# Side-chain replacements in a minibinder against a PAAR domain protein

The target was a PAAR domain-containing protein from Burkholderia contaminans.

Target sequence: MQDIVCEGDMTDHGGVVMQGFANSDLNGRKIAGLGHLVSCPKCKGVFPIAEGSPSYDIDGVPVALHNMKTSCGASLIAGGSHGSVG

Starting binder sequence: MSLRILLTIFKSLREALKQQGLPEAAKMVEEIIKEFKKDSGYGYVSDDEVRKHLSKIRKAVEKEVEKNLKSPDEREMAYDTFDSYVKVIEALQ

Backbone model:
Amino acid sequence: MQDIVCEGDMTDHGGVVMQGFANSDLNGRKIAGLGHLVSCPKCKGVFPIAEGSPSYDIDGVPVALHNMKTSCGASLIAGGSHGSVG
Amino acid sequence: MSLRILLTIFKSLREALKQQGLPEAAKMVEEIIKEFKKDSGYGYVSDDEVRKHLSKIRKAVEKEVEKNLKSPDEREMAYDTFDSYVKVIEALQ
Repeated sequence: MQDIVCEGDMTDHGGVVMQGFANSDLNGRKIAGLGHLVSCPKCKGVFPIAEGSPSYDIDGVPVALHNMKTSCGASLIAGGSHGSVG
Repeated sequence: MSLRILLTIFKSLREALKQQGLPEAAKMVEEIIKEFKKDSGYGYVSDDEVRKHLSKIRKAVEKEVEKNLKSPDEREMAYDTFDSYVKVIEALQ
């Protein structure tokens, strides 16, 4: 089971998800998806989420899940960037 | 390519370009987003049309980088940012 990534979640590069869907949230945080912006201090820039769920989308845009990658190669960490859930 | 996915990626690119100090390139991306929204309904944009848009944005990025960014590191970061969006788009084509 992979958890949904939201705005504010971190990456294994120490980055932060900076964007999410405007009108879709999980417990008050915007759900993130393919193409949304992520900061990356290791790679010294901002980069899009490069992967998305094959099974779940919002308005046709795939939702980002735990361990999916940004374009700089960082792994997204769902659930407040504190490791595995479940 | 799905218009919905392109809109999401282009909106993200616009914000990334602003953060890299490229407001004129970001403005061009905003105008392209407006063109996408004027197309009525839900649709797909051909790979050729996407490539034409990316080519125009790249030219604007190159021009603004040469004009406004002096540091080699800043220039590299700006190009890396733009190229990372191109990579994501190309993977979806």

Every structure and binding effect described here was predicted, and none was measured.

## Trial 1: S84D

The binder's S84, in helix 4, rested against the target's F47. With S84D, binding was predicted to be looser than in the starting design, which remained the current lead. The aspartate kept that contact and reached the target's S71, while the binder's R4 gained a hydrogen bond to the backbone of target D59. Burying a charge beside an aromatic ring probably cost more than these contacts repaid.

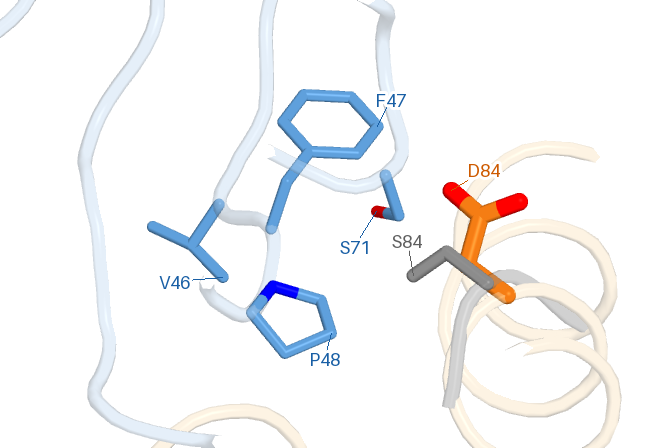
S84D beside target V46, F47, P48 and S71, with the old side chain gray, the new one orange and target residues blue. The close-ups each come from a single predicted structure, whose polar contacts are dashed; the description keeps to bonds found in a majority of the models.

## Trial 2: S84W

S84W put tryptophan in place of the same serine facing target F47. Predicted binding worsened sharply, and the replacement was dropped. The variant could not be placed reliably on the target, likely because the large indole ring had no room there.

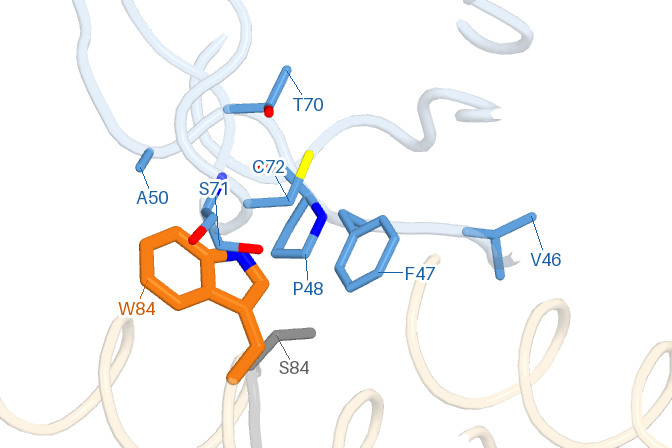
S84W laid onto the earlier pose, near target F47, P48 and S71.

## Trial 3: R4Y

The binder's R4, in helix 1, only grazed D59 and V61 in a target loop. With R4Y, the complex was expected to be much less stable, so arginine stayed. The tyrosine lay against target D59, where a rigid, largely nonpolar ring may have been a poor partner for an acidic residue.

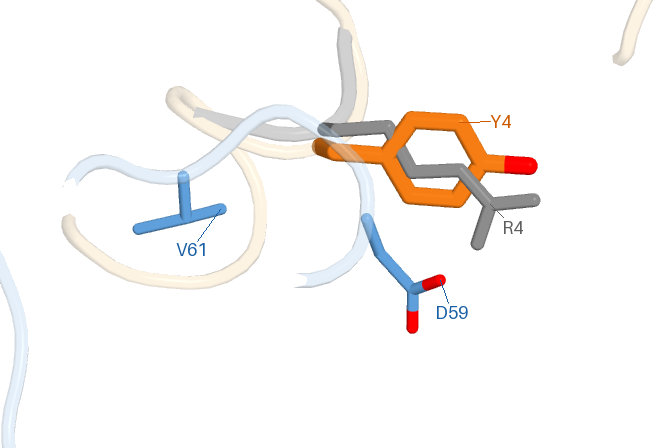
R4Y beside target D59 and V61.

## Trial 4: I5K/I9Y/Y42F

In helix 1, I5 sat against target L34, V61 and P62, and I9 brushed target G35. The binder's loop residue Y42 lightly touched target D59 and G60. I5K/I9Y/Y42F was predicted to be highly unfavorable and was discarded. No dependable binding arrangement emerged. A lysine in a hydrophobic patch and a bulkier residue near the target's glycine were both plausible causes.

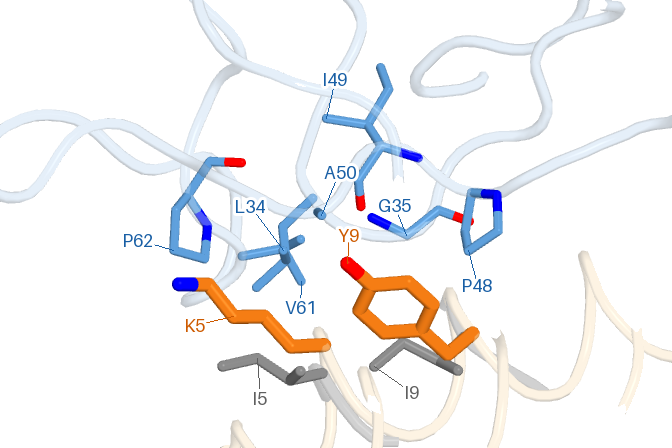
I5K and I9Y laid onto the earlier pose, near target L34, G35, V61 and P62.

## Trial 5: A60L

The binder's A60, in helix 3, had no lasting contact with the target. Modelled binding was preserved under A60L, and the current lead stood. Leucine also stayed clear of the target, which probably explained the tie. Elsewhere, binder R4 formed a salt bridge with target D59 and binder T81 bonded to the backbone of target V46, without evident benefit.

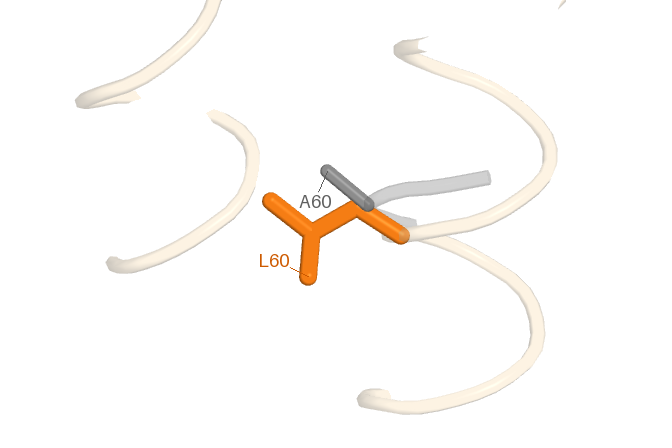
A60L, with no target residue close enough to be drawn.

## Trial 6: S84G

S84G removed the binder side chain that met target F47. The prediction was essentially indistinguishable from the current lead, which kept its serine. Glycine only skimmed target P48 and S71. Taken with the aspartate and tryptophan results, this suggested that being small and uncharged mattered more here than the serine's contact.

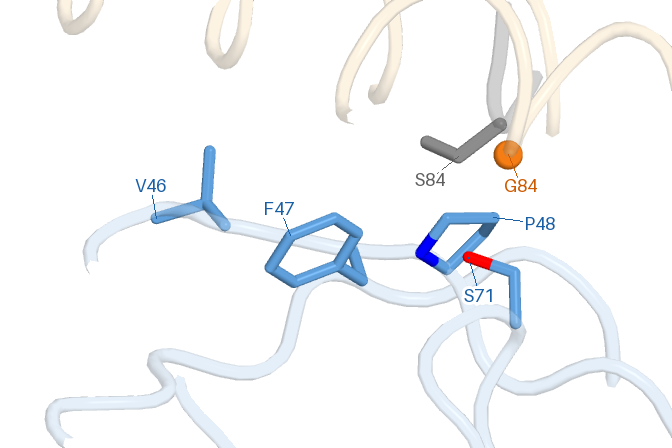
S84G near target F47, P48 and S71.

## Trial 7: Y42H/D80S/V88I

The binder's Y42 grazed target D59 and G60. In helix 4, D80 brushed target F47, and V88 nestled against target P48 and A50. Computed binding worsened with Y42H/D80S/V88I, and the set was dropped. H42 lost touch with the target, S80 remained marginal, and I88 added target S71 to the valine's partners. Crowding by isoleucine was possible, but no replacement was isolated.

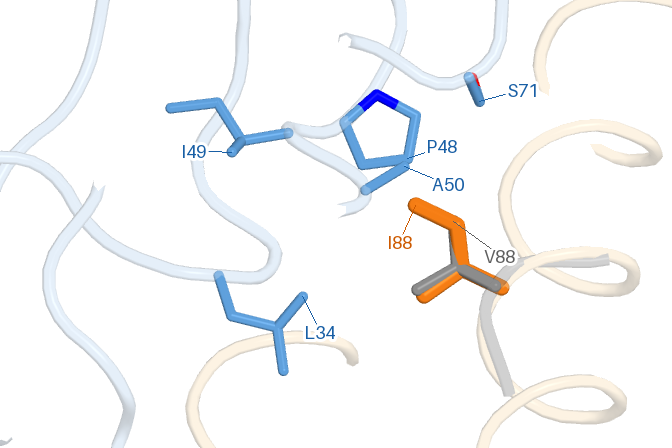
V88I beside target P48, A50 and S71.

## Trial 8: M77L

The binder's M77, in helix 4, leaned on target K44. With M77L, the complex was expected to be about as stable as before, and methionine was retained. Leucine touched target K44 and G45. Either hydrophobic side chain could apparently cover the lysine's aliphatic stem.

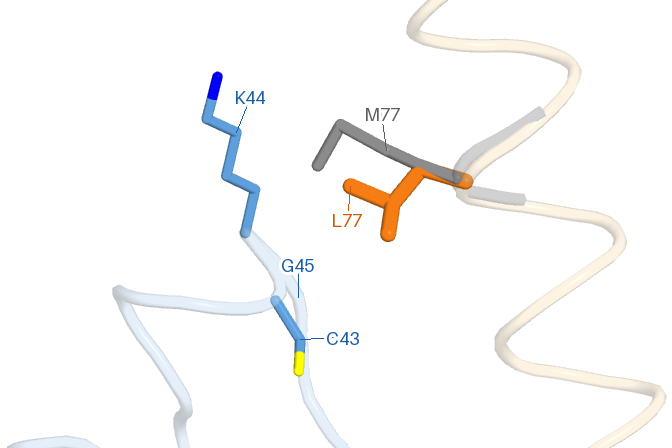
M77L beside target C43, K44 and G45.

## Trial 9: R4N

R4N shortened the helix 1 side chain that grazed target D59 and V61. It was predicted to be favorable for binding, and the variant became the current lead. Asparagine formed a hydrogen bond to the backbone of target D59, and binder S12 gained one to the backbone of target L37. A compact amide likely suited this loop better than flexible arginine or bulky tyrosine.

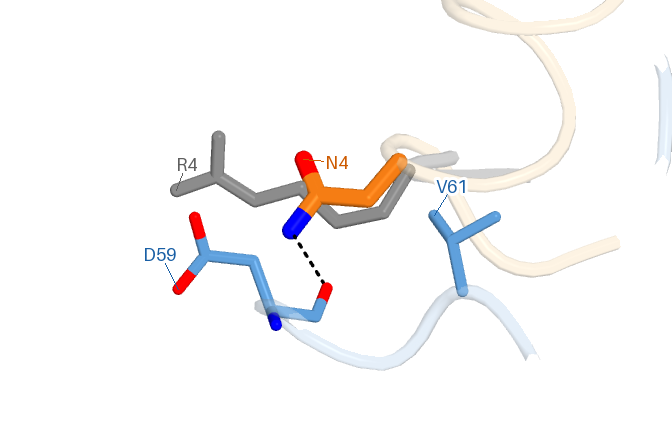
R4N beside target D59 and V61.

## Trial 10: S12R

The binder's S12, in helix 1, made hydrogen bonds to target Q19 and the backbone of target G35 and L37. Predicted binding was severely impaired under S12R, so serine stayed. The model found no convincing placement for the variant. Arginine was probably far too long for a site where a hydroxyl reached the target's main chain.

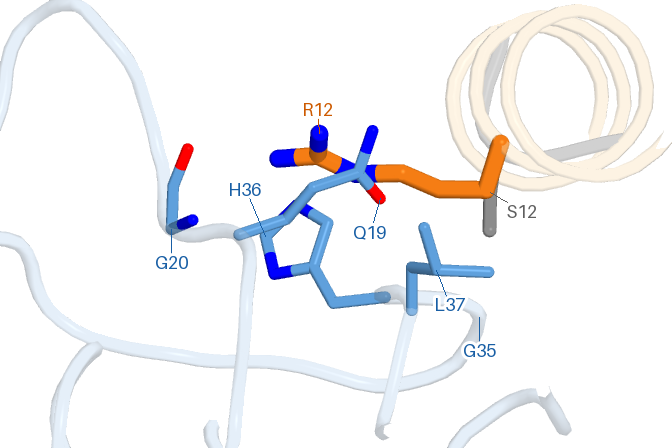
S12R laid onto the earlier pose, near target Q19, G35, H36 and L37.

## Trial 11: E15L/Q20K/Y85D

In helix 1, E15 brushed target Q19 and L37, and Q20 brushed target G45 and V46. In helix 4, Y85 lay against target P48. E15L/Q20K/Y85D was predicted to bind far more loosely than the current lead and was set aside. Its position on the target was uncertain. Aromatic rings stack well on proline, so trading one for a carboxylate was a plausible cause, though the other replacements could have contributed.

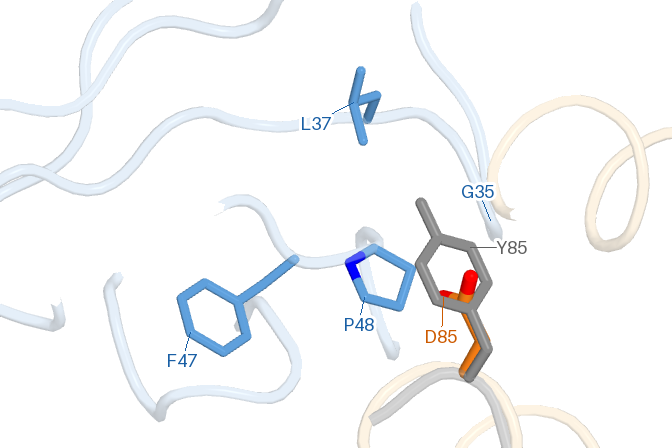
Y85D laid onto the earlier pose, near target L37, F47 and P48.

## Trial 12: Q19L

The binder's own Q19, in helix 1, lightly touched target M18, L37 and V46. Modelled binding improved with Q19L, which joined R4N in the current lead. Leucine made the same faint contacts, so these did not explain the gain. It may simply have matched those nonpolar neighbors better than an amide did.

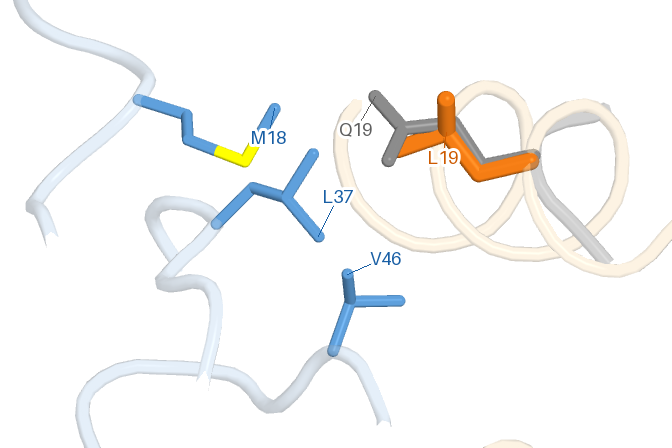
Binder Q19L near target M18, L37 and V46.

## Trial 13: D80N/T81S/Y85H

Along helix 4, D80 grazed target F47, T81 bonded to the backbone of target V46, and Y85 covered target P48. With D80N/T81S/Y85H, the complex was expected to be more stable, and all three replacements entered the current lead.

N80 settled against target F47 and formed hydrogen bonds to the backbone of target C43 and K44. S81 kept the bond to target V46 and also nestled against it, while H85 stayed on target P48. In helix 1, I5, T8 and A16 gained contact with target L34, G35 and L37, respectively. Binder T8 left target H36 and V61, and binder S12 lost its bond to target Q19. Unlike charged aspartate, asparagine can donate hydrogen bonds to backbone carbonyls, which offered a likely reason, but the credit belonged to the set.

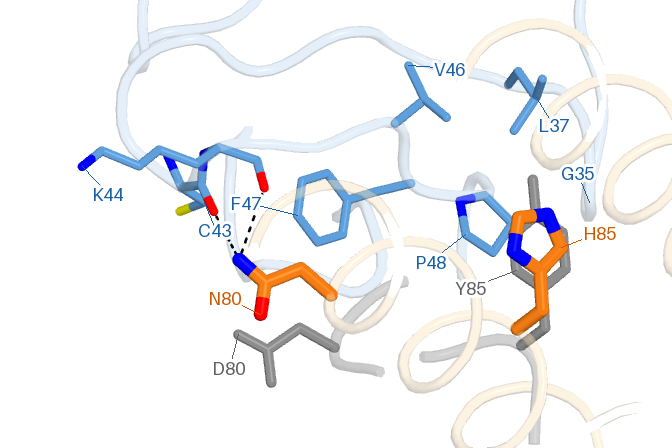
Y85H and D80N beside target C43, K44, F47 and P48.

## Trial 14: N4G/I5V/V88Y

The binder's N4 bonded to the backbone of target D59, I5 sat against target L34, V61 and P62, and V88 met target P48 and A50. N4G/I5V/V88Y was predicted to be unfavorable and was not kept.

Neither G4 nor V5 maintained contact with the target. Y88 left target P48 but lay against target A50 and bonded to its backbone. Binder S84 gained a hydrogen bond to target S71, and binder S12 took over from T8 in pressing against target G35. Losing the hold at the start of helix 1 may have outweighed the additions.

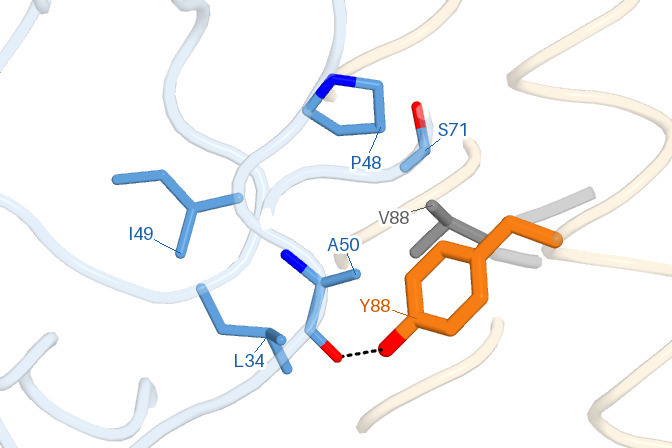
V88Y beside target P48, A50 and S71.

## Trial 15: S12Q/E15M/A16R

In helix 1, S12 bonded to the backbone of target G35, S12 and A16 both rested on target L37, and E15 skimmed target Q19 and L37. Computed binding was greatly impaired under S12Q/E15M/A16R, and the current lead stood. No trustworthy complex was obtained. Enlarging two small residues probably pushed the helix off the target strand, consistent with S12R.

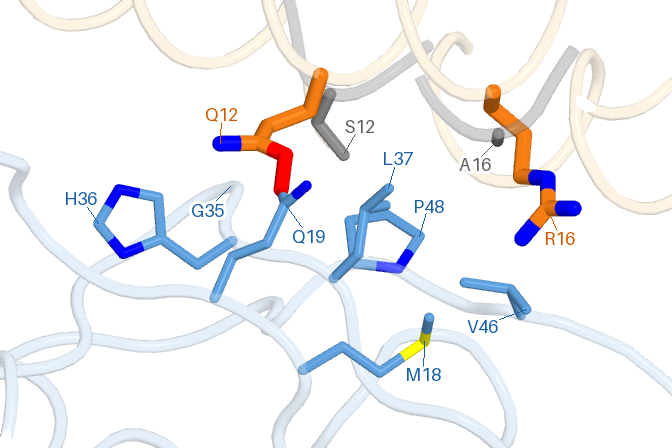
S12Q and A16R laid onto the earlier pose, near target Q19, G35 and L37.

## Trial 16: N4S/S81M/K87L

The binder's N4 and S81 bonded to the backbone of target D59 and V46, respectively, and K87, in helix 4, brushed target S71. N4S/S81M/K87L was predicted to bind more loosely than the current lead and was dropped.

S4 preserved the bond to target D59, but M81 only grazed target V46 and L87 lost contact. Binder N80 lost its backbone bonds and I5 left target L34, although binder S12 regained its bond to target Q19. Methionine, longer than serine and lacking a hydroxyl, may have unseated this stretch of helix 4, but it was not tried alone.

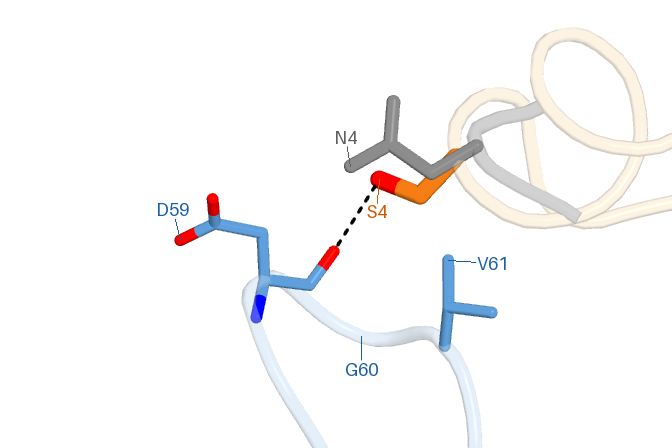
N4S beside target D59, G60 and V61.

## Trial 17: A25S

The binder's A25, in helix 2, made no persistent target contact. Predicted binding held with A25S, and the current lead was unchanged. Serine was equally remote, so its hydroxyl presumably had nothing on the target to engage.

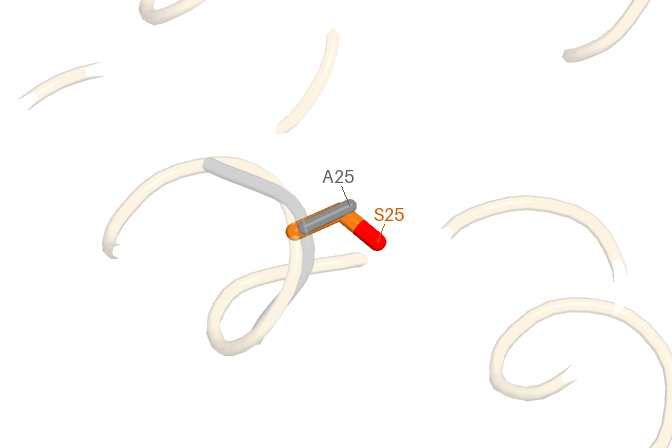
A25S, with no target residue near enough to be drawn.

## Trial 18: K18R

The binder's K18, in helix 1, did not consistently touch the target. With K18R, the complex was expected to be about as stable as before, so lysine stayed. Arginine also remained out of contact, though binder E15 settled onto target L37. Keeping the same charge away from the interface probably changed little.

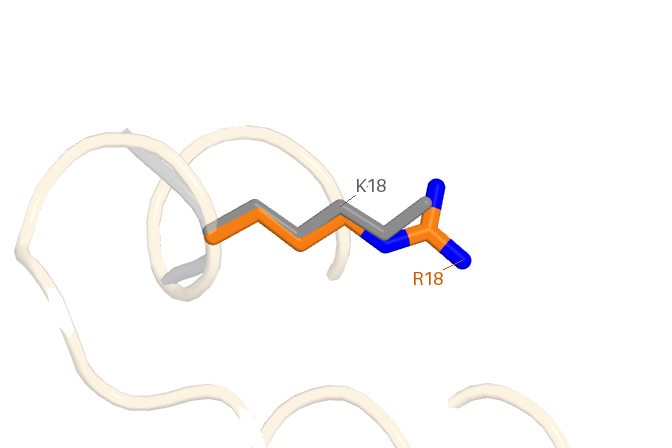
K18R, with no target residue within drawing range.

## Trial 19: A16I/N80H/H85L

The binder's A16 rested on target L37, and H85 on target P48. Binder N80 touched target F47 and bonded to the backbone of target C43 and K44. A16I/N80H/H85L was predicted to be unfavorable and was not adopted.

I16 reached target L37 and V46, L85 stayed on target P48, and binder L19 and V88 gained contact with target V46 and S71, respectively. However, H80 kept only the contact with target F47, binder S81 let go of target V46, and binder S84 left target F47. The added nonpolar contact apparently did not make up for the lost backbone hydrogen bonds.

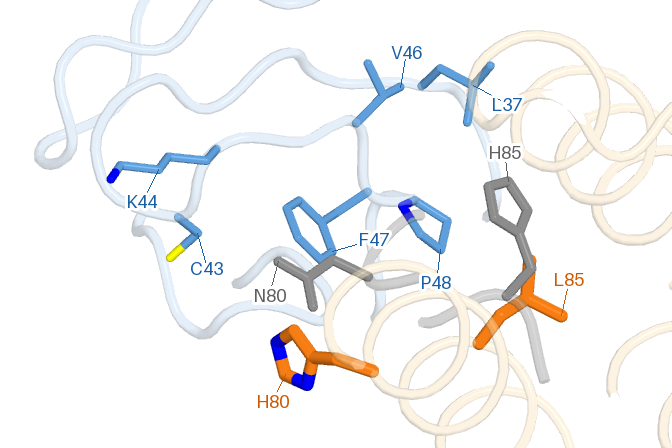
N80H and H85L beside target C43, K44, F47 and P48.

## The final design and what the target favored

The best design, from trial 13, carried R4N/Q19L/D80N/T81S/Y85H. It was predicted to bind far better than the starting design, with a confidently modelled interface.

Final binder sequence: MSLNILLTIFKSLREALKLQGLPEAAKMVEEIIKEFKKDSGYGYVSDDEVRKHLSKIRKAVEKEVEKNLKSPDEREMAYNSFDSHVKVIEALQ

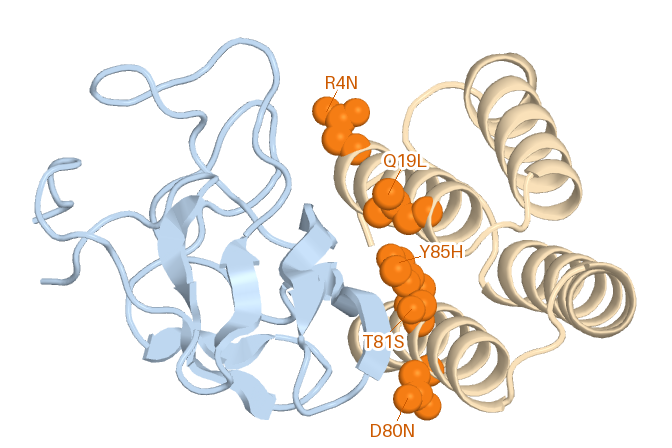
The whole final complex, with the target pale blue, the binder pale orange and side chains that differ from the start as orange spheres.

The predictions favored short polar side chains on helices 1 and 4 that could reach the target's backbone. Binder N4 bonded to target D59, S12 to target G35, N80 to target C43 and K44, and S81 to target V46. Of these, the support for N80 and S81 came only from combined replacements.

Around those bonds, the favored design offered closely fitting, mostly nonpolar surfaces. Binder I5 met target L34, V61 and P62, T8 met target G35, A16 met target L37, and L19 met target M18. On helix 4, H85 and V88 covered target P48, V88 also reached target A50, and L92 met target L34. Methionine or leucine served at binder position 77 against target K44, which also formed a salt bridge with binder E76. Binder position 84, facing target F47, suited a small, uncharged residue.

The predictions argued most directly against tyrosine at binder position 4, arginine at 12, and aspartate or tryptophan at 84. Combined replacements also cast doubt on charges at 5 and 85 and on larger side chains at 16, 81 and 88. Added contacts alone were a poor guide to predicted binding, especially when backbone hydrogen bonds were lost in exchange.